A Computed Minibinder Series Against a Peniophora BRCT Domain-Containing Protein

The target is a BRCT domain-containing protein from an unclassified Peniophora species, and the binder is a minibinder of 94 residues.

Target sequence: MGRGTISVRSQAGSMPKTYAATSKHGAKAEGKSKLRDQLEAAGGTVTRTIRDGFVVEMSRVQRSVFMRDHPDTHLADLAVEGV

Starting binder sequence: SKIEEIIEDILIHIIIILSKLREKNKGKKISDKQYKKIIKKLKEIFKNEIKLKKEKHRDELLRLIQENYEASDDPELLKFSEKEIAEILEEALQ

Modelled complex:
């Protein structure tokens, strides 16, 4: 809980966006745990569990790389005003 | 509150369904700007209806979704019938 330093974010399209991440192969507990691990390994910050997946914060670049590496996933832009 | 959490989950599922439908309609494009405008409008509606049960306001939600899709600057992208919009809402409200 001790955050004493504000992190500087890149301005050039690296701003975090909020996505809803789901898997095309199902939302069973083992598949959801794998999806969460994959999202976090890609640099995403999972902020909420939903029925079929997770809400995650990622940059556009992180999302693009993630979907290329995980073609069986879908990351829907929730259009939240940014960080 | 529990009702607010349920309404937020419904909104998120509607957005997921709309995003998947937009992706599957290859060659028929809703621009990123139009998509974000529709999502922003849906959020405003849900924010104003936080206390409302889905069943009492189903017809109003269907109408508002359809109106926002039909108001797109590219009307060829809006080919969803009232039945398809209803299916989106029913699937999201499960």
């Amino acid at each position: 809980m001790g955050r004493g330093t504000i992190s500087v974010r890149s301005q050039a399209g690296s701003m975090p966006k909020t996505y809803a991440a789901t898997s095309k192969h199902g939302a069973k507990a083992e598949g959801k745990s794998k999806l969460r691990d994959q999202l976090e390994a890609a640099g995403g910050t999972v902020t909420r569990t939903i029925r079929d997946g997770f809400v995650v914060e990622m940059s556009r670049v992180q999302r693009s790389v993630f979907m290329r590496d995980h073609p069986d996933t879908h990351l829907a832009d929730l259009a939240v005003e940014g960080v | 509150s529990k009702i607010e959490e349920i309404i937020e989950d419904i909104l998120i599922h509607i957005i997921i369904i709309l995003s998947k439908l937009r992706e599957k309609n290859k060659g028929k494009k809703i621009s990123d700007k139009q998509y974000k405008k529709i999502i922003k409008k849906l959020k405003e509606i849900f924010k104003n209806e936080i206390k409302l049960k889905k069943e009492k306001h189903r017809d109003e939600l269907l109408r508002l979704i359809q109106e926002n899709y039909e108001a797109s600057d590219d009307p060829e992208l809006l080919k969803f019938s009232e039945k398809e919009i209803a299916e989106i809402l029913e699937e999201a409200l499960q």

No binding experiment stands behind this account: the structures and the effects on binding are all computed.

The first design carries one mutation, S19V, in helix 1 of the binder, and is compared with the starting binder, which serves as the parent until another design replaces it. S19V is inferior by the score, so the parent stays. In the parent, binder Ser19 hydrogen-bonds to target His74 and lies against target Ala76. With Val19 the model no longer places the binder with confidence, so no new contacts can be read. A likely reason is that valine cannot hydrogen-bond through its side chain, which leaves polar His74 without its partner.

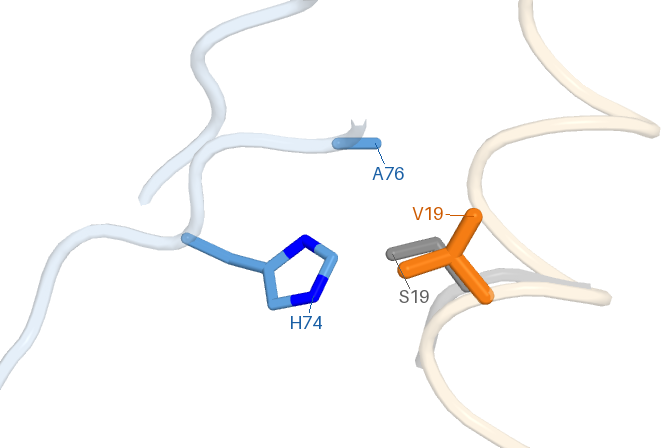
Close-up of S19V, with the old side chain in gray, the new one in orange and target residues His74 and Ala76 in blue. Dashes in these pictures mark polar contacts in a single prediction; some don't hold up in repeat predictions, and the text doesn't count them.

The next design combines I15M in helix 1, K36R in helix 2 and Q94G at the C-terminal end. It strongly underperforms the parent in silico and is dropped. Binder Ile15 sits against target Leu78 in the parent, Lys36 lies near target Lys17 and Arg60, which share its positive charge, and Gln94 has no lasting contact. The variant has no reliable predicted placement. K36R keeps the unfavorable charge, which may be part of the problem, but the three mutations cannot be separated.

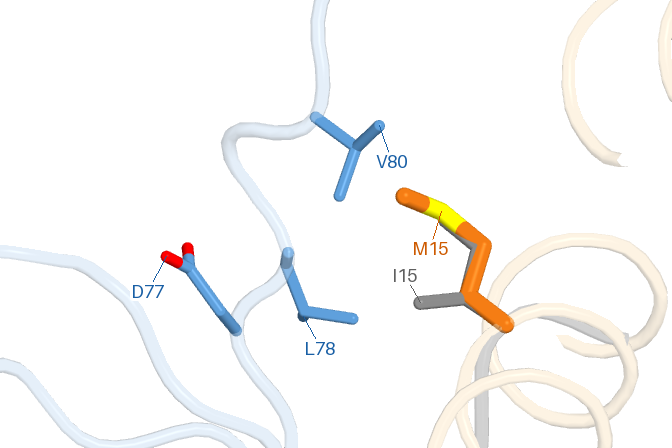
Close-up of I15M, with target residues Asp77, Leu78 and Val80 drawn.

E23N changes an acidic residue of helix 1 to a neutral amide. Predicted binding is weaker, and the parent is kept. Binder Glu23 hydrogen-bonds to target His74, whereas Asn23 makes only slight contact with it. Elsewhere, binder Tyr35 loses its contact with target Asp77 and Ile39 loses its contact with target Ala79, while Lys36 moves out of the neighborhood of target Lys17. Asparagine is shorter than glutamate and carries no charge, which probably weakens its hold on the histidine.

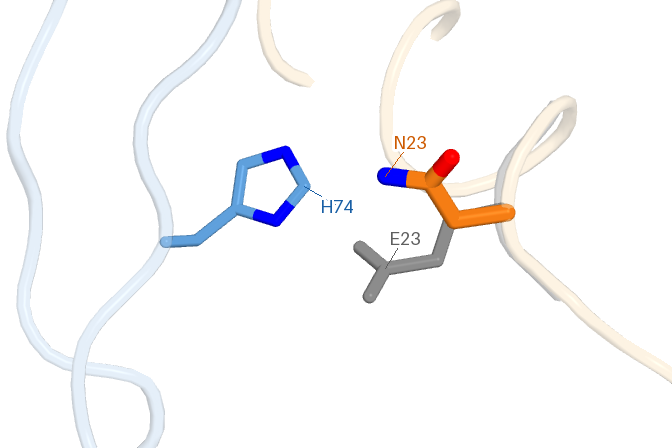
Close-up of E23N, with target residue His74 drawn.

I15W returns to position 15 in helix 1, this time alone. The calculation disfavors it by a wide margin, and the parent remains in place. Ile15 rests against target Leu78 in the parent, and the tryptophan variant has no trustworthy predicted pose. Tryptophan is apolar enough for a leucine neighbor, so size is the more likely difficulty: the large ring system may not fit the space that isoleucine occupies.

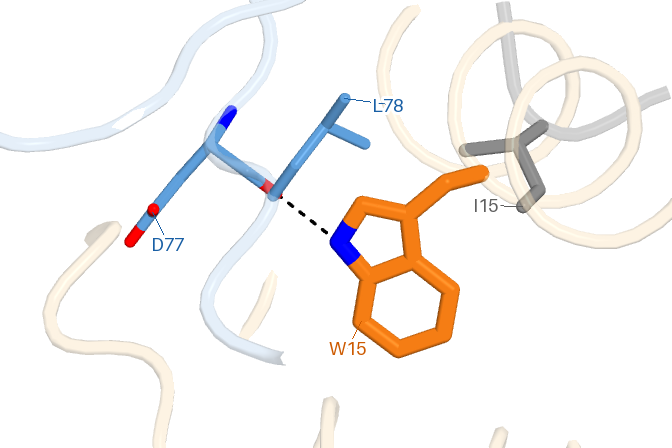
Close-up of I15W, with target residues Asp77 and Leu78 drawn.

Another design changes three residues of helix 1 together: H13W, S19I and K20Q. It is computed to be highly unfavorable and is not carried forward. In the parent, binder His13 lightly touches target Ile50, Arg51 and Asp52, Ser19 hydrogen-bonds to target His74 and contacts Ala76, and Lys20 lies against His74. The new placement is too uncertain to read. The loss of the serine's polar group fits the result for S19V, but the separate shares of the three mutations remain unknown.

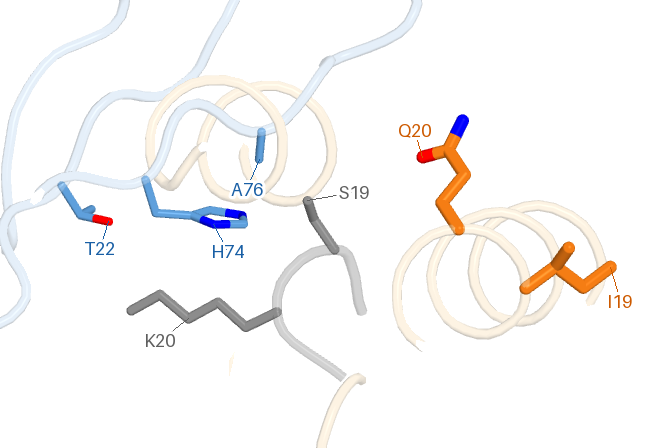
Close-up of S19I and K20Q, with the variant laid onto the parent's pose and target residues Thr22, His74 and Ala76 drawn.

E8I and I16V, both in helix 1, are then made together. This design outperforms the parent in silico, so both mutations are carried forward. Binder Glu8 gives up a salt bridge with target Arg48, and Ile8 lies against the same arginine instead. Val16 contacts target Thr22 and Ala76, where Ile16 contacts Ala20. Binder Glu23 also exchanges its hydrogen bond to target His74 for a salt bridge with target Arg63. The smaller valine may suit its small neighbors better, but the gain belongs to the pair.

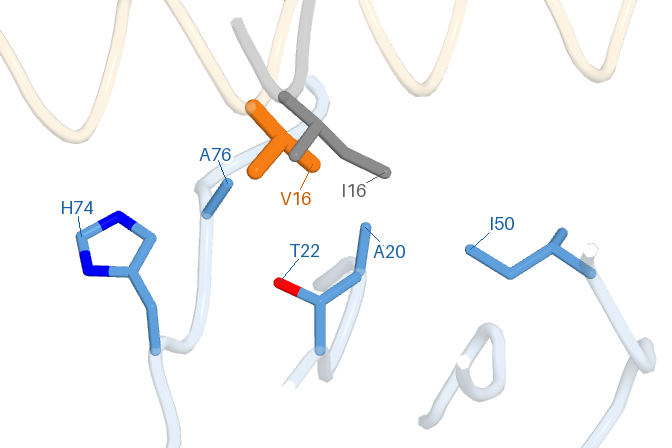
Close-up of I16V, with target residues Ala20, Thr22, Ile50, His74 and Ala76 drawn.

I45Q replaces an apolar residue of helix 2 with a polar one. By the score it is far inferior, and the parent is unchanged. Binder Ile45 has no lasting contact with the target, and the glutamine variant has no dependable pose, so the contacts do not explain the size of the loss.

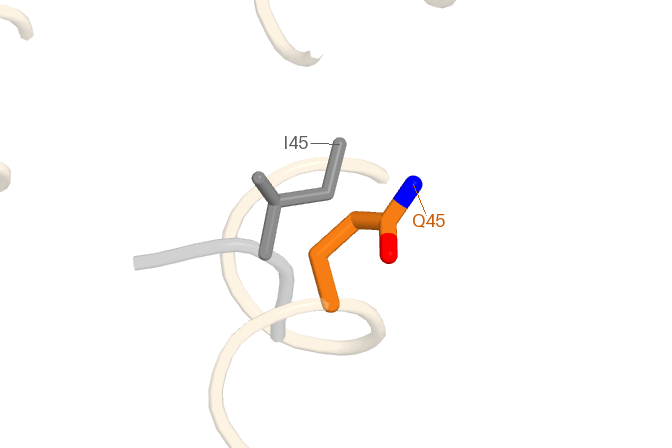
Close-up of I45Q, with the variant laid onto the parent's pose and no target residue close enough to be drawn.

I45Q appears again, now accompanied by H13E in helix 1 and K51I in a loop. The combination is favored by the calculation and becomes the parent with all three mutations. Binder His13 contacts target Ile50 and Arg51; Glu13 keeps only the arginine, and Gln45 touches it lightly. Ile51, like Lys51 before it, has no steady contact. The pose shifts as well: binder Ile12 reaches target Val55, Lys20 hydrogen-bonds to Thr22, and Glu23 forms a salt bridge with the target's Lys24. In exchange, the backbone hydrogen bond from binder Glu5 to target Arg48, the contact of Ile8 with Arg48 and that of Ser19 with Ala76 disappear. An acid beside a positively charged arginine is a plausible source of the gain. Still, I45Q is strongly disfavored alone, so its effect depends on its companions, and no single mutation earns the credit.

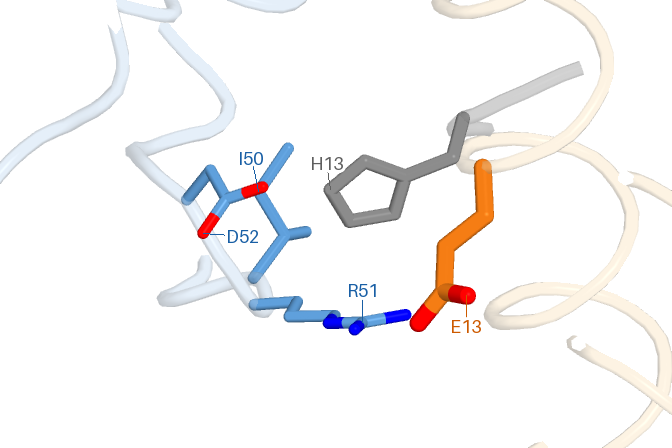
Close-up of H13E, with target residues Ile50, Arg51 and Asp52 drawn.

A71K lengthens a side chain in helix 3. Predicted binding is stronger, and the mutation is kept. Binder Ala71 only grazes target Ala79, while Lys71 lies firmly against it. Nearby, binder Glu67 gains a contact with target Val80. Because this mutation stands alone, the gain can be assigned to it, and the likely reason is reach: lysine's long chain covers surface that alanine's methyl group cannot.

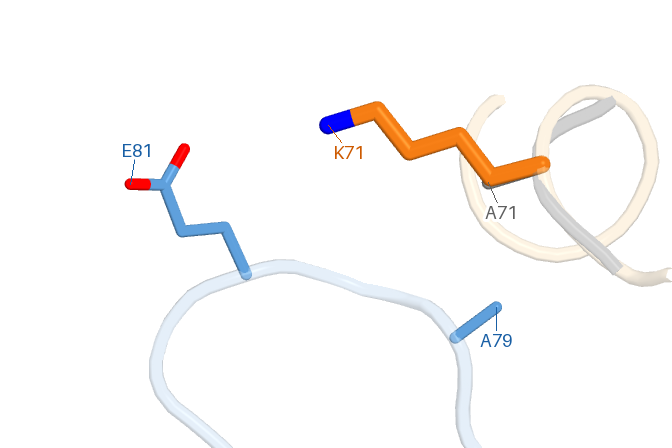
Close-up of A71K, with target residues Ala79 and Glu81 drawn.

D74K reverses a charge in the loop after helix 3. The change is computed to be very unfavorable, and the parent stands. Binder Asp74 is lightly in touch with target Arg63 and Asp77; Lys74 instead brings a positive charge close to Arg63. Binder Glu5 gains a backbone hydrogen bond to target Arg48, but Ser19 loses its contact with His74, Glu23 its salt bridge with the target's Lys24, and Glu67 its contact with Val80. Repulsion between lysine and Arg63 is a reasonable explanation.

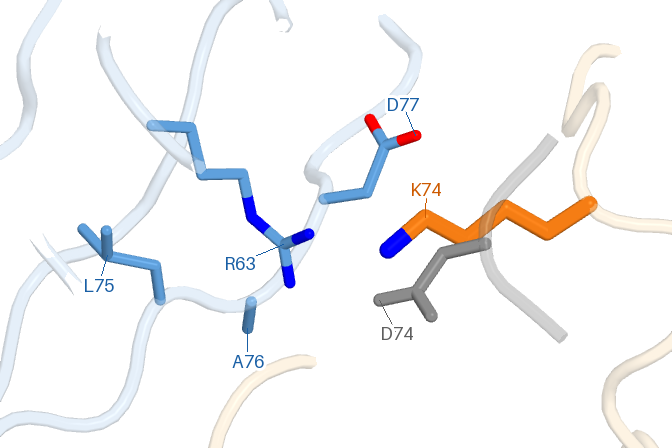
Close-up of D74K, with target residues Arg63, Leu75, Ala76 and Asp77 drawn.

D74F puts an aromatic residue at the same loop position. It too falls far behind the parent in silico and is discarded. Phe74 does find an apolar neighbor, target Val80. Meanwhile, binder Glu13 loses its hydrogen bond to the backbone of target Arg51, Asn68 loses the one to the backbone of Asp77, and Glu67 loses its contact with Val80. Like lysine, phenylalanine lacks the negative charge that aspartate places near target Arg63, which may be what both variants miss.

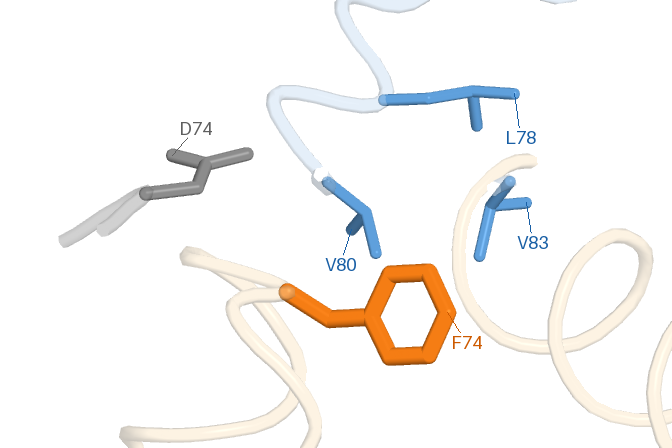
Close-up of D74F, with the old binder laid onto the new pose and target residues Leu78, Val80 and Val83 drawn.

E67K reverses a charge in helix 3. The score barely separates it from the parent, which is retained. Binder Glu67 lies against target Val80, and Lys67 has no lasting contact. The computed tie suggests that this contact contributes little by itself, as might be expected of a charged side chain beside an apolar valine.

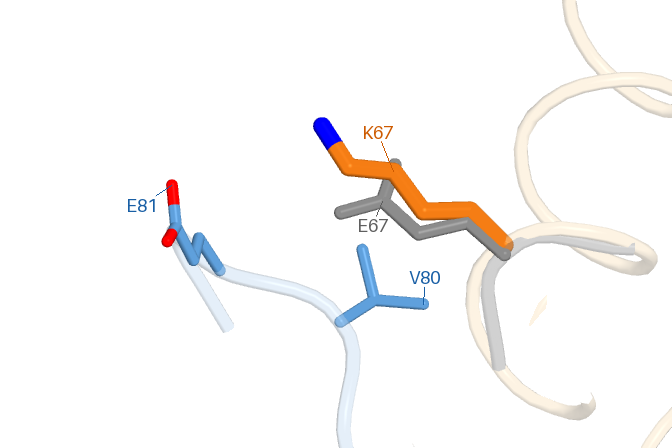
Close-up of E67K, with target residues Val80 and Glu81 drawn.

K24E changes the binder's own Lys24, in helix 1, which is distinct from the target's Lys24. Predicted binding is essentially level with the parent's, and the mutation is not adopted. Neither the lysine nor the glutamate holds a steady contact with the target, which fits the lack of effect.

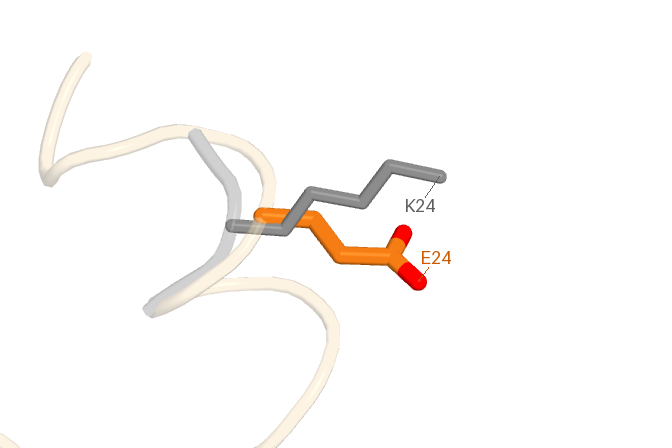
Close-up of K24E, with no target residue close enough to be drawn.

I15L exchanges one apolar residue of helix 1 for its isomer. It is disfavored by the calculation, and the parent is kept. Leu15 still lies against target Leu78, as Ile15 does, so the direct contact does not account for the loss. Around it, binder Ser19 trades target His74 for Ala76, Ile12 leaves Val55, and Glu67 leaves Val80. The two side chains are equal in size but branched differently, so shape may matter here as much as apolar character.

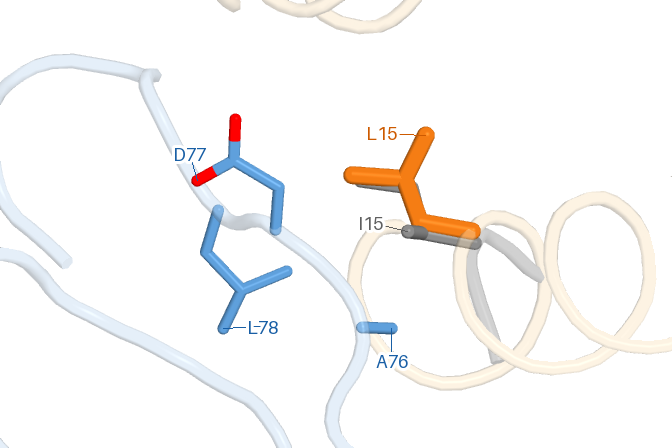
Close-up of I15L, with target residues Ala76, Asp77 and Leu78 drawn.

H57N and E67K in helix 3 are joined with D74K in the following loop. The design is inferior to the parent by a wide margin and is rejected. Binder His57 has no steady contact before or after its change to asparagine. Lys67 again lacks the contact with target Val80, and Lys74 has no lasting contact this time. Binder Ser19 also loses its contact with target His74, and Asn68 its hydrogen bond to the backbone of Asp77. Since E67K alone is nearly neutral and D74K alone is strongly unfavorable, the loss of the acid at position 74 is the likelier cause, though H57N is never tested by itself.

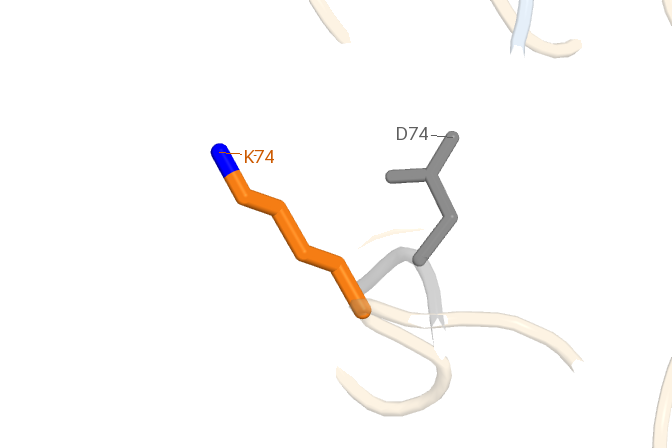
Close-up of D74K, with the old binder laid onto the new pose and no target residue close enough to be drawn.

D59K reverses another charge in helix 3. The calculation finds no meaningful difference, and the parent remains. Neither Asp59 nor Lys59 has a steady contact with the target. Binder Asn68 loses its contact with target Ala79, apparently at little cost. A position facing away from the target would be expected to tolerate such a change.

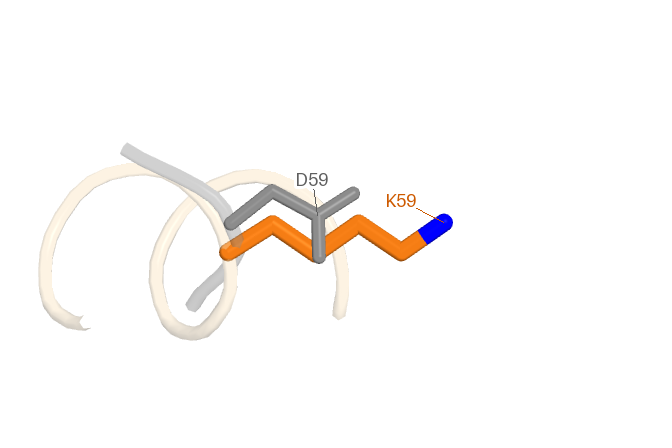
Close-up of D59K, with no target residue close enough to be drawn.

F46N in helix 2, K71E in helix 3 and D73N in the loop are made together. Predicted binding is much weaker, and none of the three is kept. In the parent, binder Asp73 forms salt bridges with target Lys17 and Arg60 and a backbone hydrogen bond to Asp77, despite the like charge of that aspartate. Asn73 keeps no steady contact. Glu71 only brushes target Ala79, and Asn46 grazes Arg51, which Phe46 does not steadily contact. The pose shifts: binder Glu5 gains a backbone hydrogen bond to target Arg48, while Leu11 leaves Val80, Ile12 leaves Val55, and Glu13 loses its hydrogen bond to the backbone of Arg51. Neutral asparagine cannot form salt bridges, a probable part of the loss, but the mutations are not isolated.

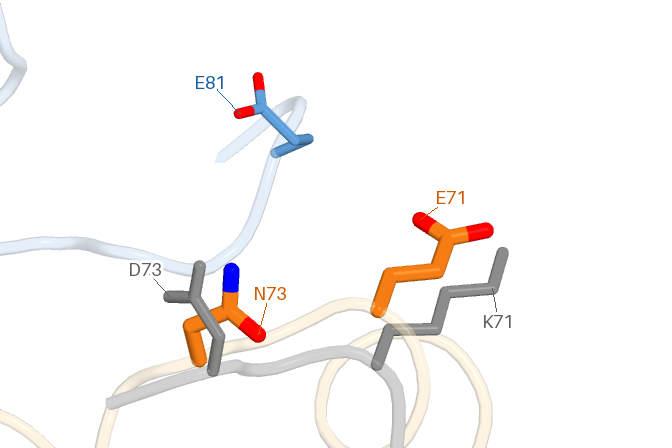
Close-up of D73N and K71E, with the old binder laid onto the new pose and target residue Glu81 drawn.

K20E in helix 1, E67Y in helix 3 and S72K in the loop form another triple. The design greatly underperforms the parent in silico and is set aside. Glu20 keeps the hydrogen bond to target Thr22 and the contact with His74 but loses the hydrogen bond to the backbone of Ser23. Tyr67 contacts target Ala79 and Glu81 instead of Val80. Lys72 barely meets target Asp77, to which Ser72 hydrogen-bonds. Binder Ile12 also leaves target Val83, and Asn68 loses its hydrogen bonds to the backbone of Asp77 and Val80. The lost polar contacts may explain the result, but blame cannot be divided among the mutations.

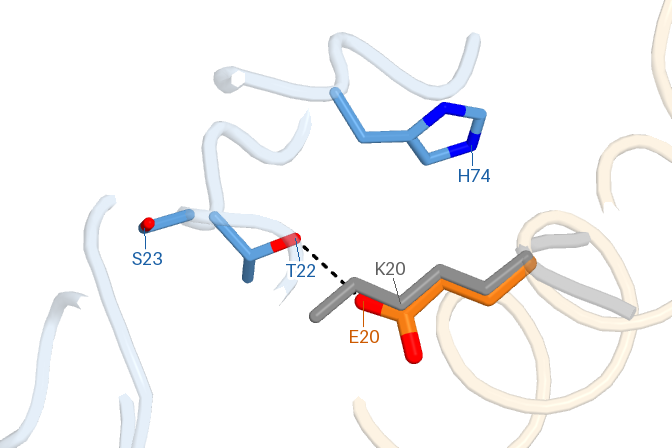
Close-up of K20E, with target residues Thr22, Ser23 and His74 drawn.

The best design overall is therefore the parent that gained A71K. It carries E8I, H13E, I16V, I45Q, K51I and A71K, and is far superior to the starting binder by the score.

Final binder sequence: SKIEEIIIDILIEIIVILSKLREKNKGKKISDKQYKKIIKKLKEQFKNEIILKKEKHRDELLRLIQENYEKSDDPELLKFSEKEIAEILEEALQ

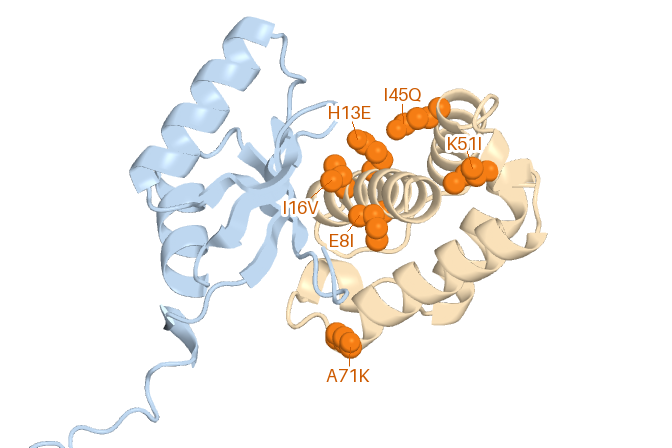
The whole final complex, with the target in pale blue, the binder in pale orange and the side chains that differ from the start shown as orange spheres.

The predictions favor a binder that matches this target's mixture of positive, polar and apolar surface. Along helix 1, Glu5 and Asp9 form salt bridges with target Arg48, although neither is ever varied. Position 15 favors isoleucine against target Leu78: leucine and tryptophan are both disfavored alone, and methionine appears only in a losing combination. Position 19 favors a small polar serine beside target His74, and position 23 favors glutamate over asparagine. Valine at 16 and isoleucine at 8 are supported only as a pair. Glutamate at 13 and glutamine at 45 both meet target Arg51 in the final model, but their support comes from a combination that includes K51I, and glutamine at 45 is unfavorable when introduced alone into the earlier parent.

At the other end of the interface, lysine at 71 is favored over alanine for its contact with target Ala79. Aspartate at 74 is favored over both lysine and phenylalanine, consistent with a need for negative charge near target Arg63. Aspartate at 73, which pairs with target Lys17 and Arg60, looks worth keeping, as do Lys20 and Ser72, though these three are changed only in combinations. Asn68 makes several hydrogen bonds to the target's backbone but is itself untested. Binder positions 24 and 59 tolerate charge reversal, as does 67, so they offer little to gain from that kind of change. What the predictions advise against is apolar bulk in place of Ser19, a larger or reshaped side chain at 15, and the loss of the acid at 74.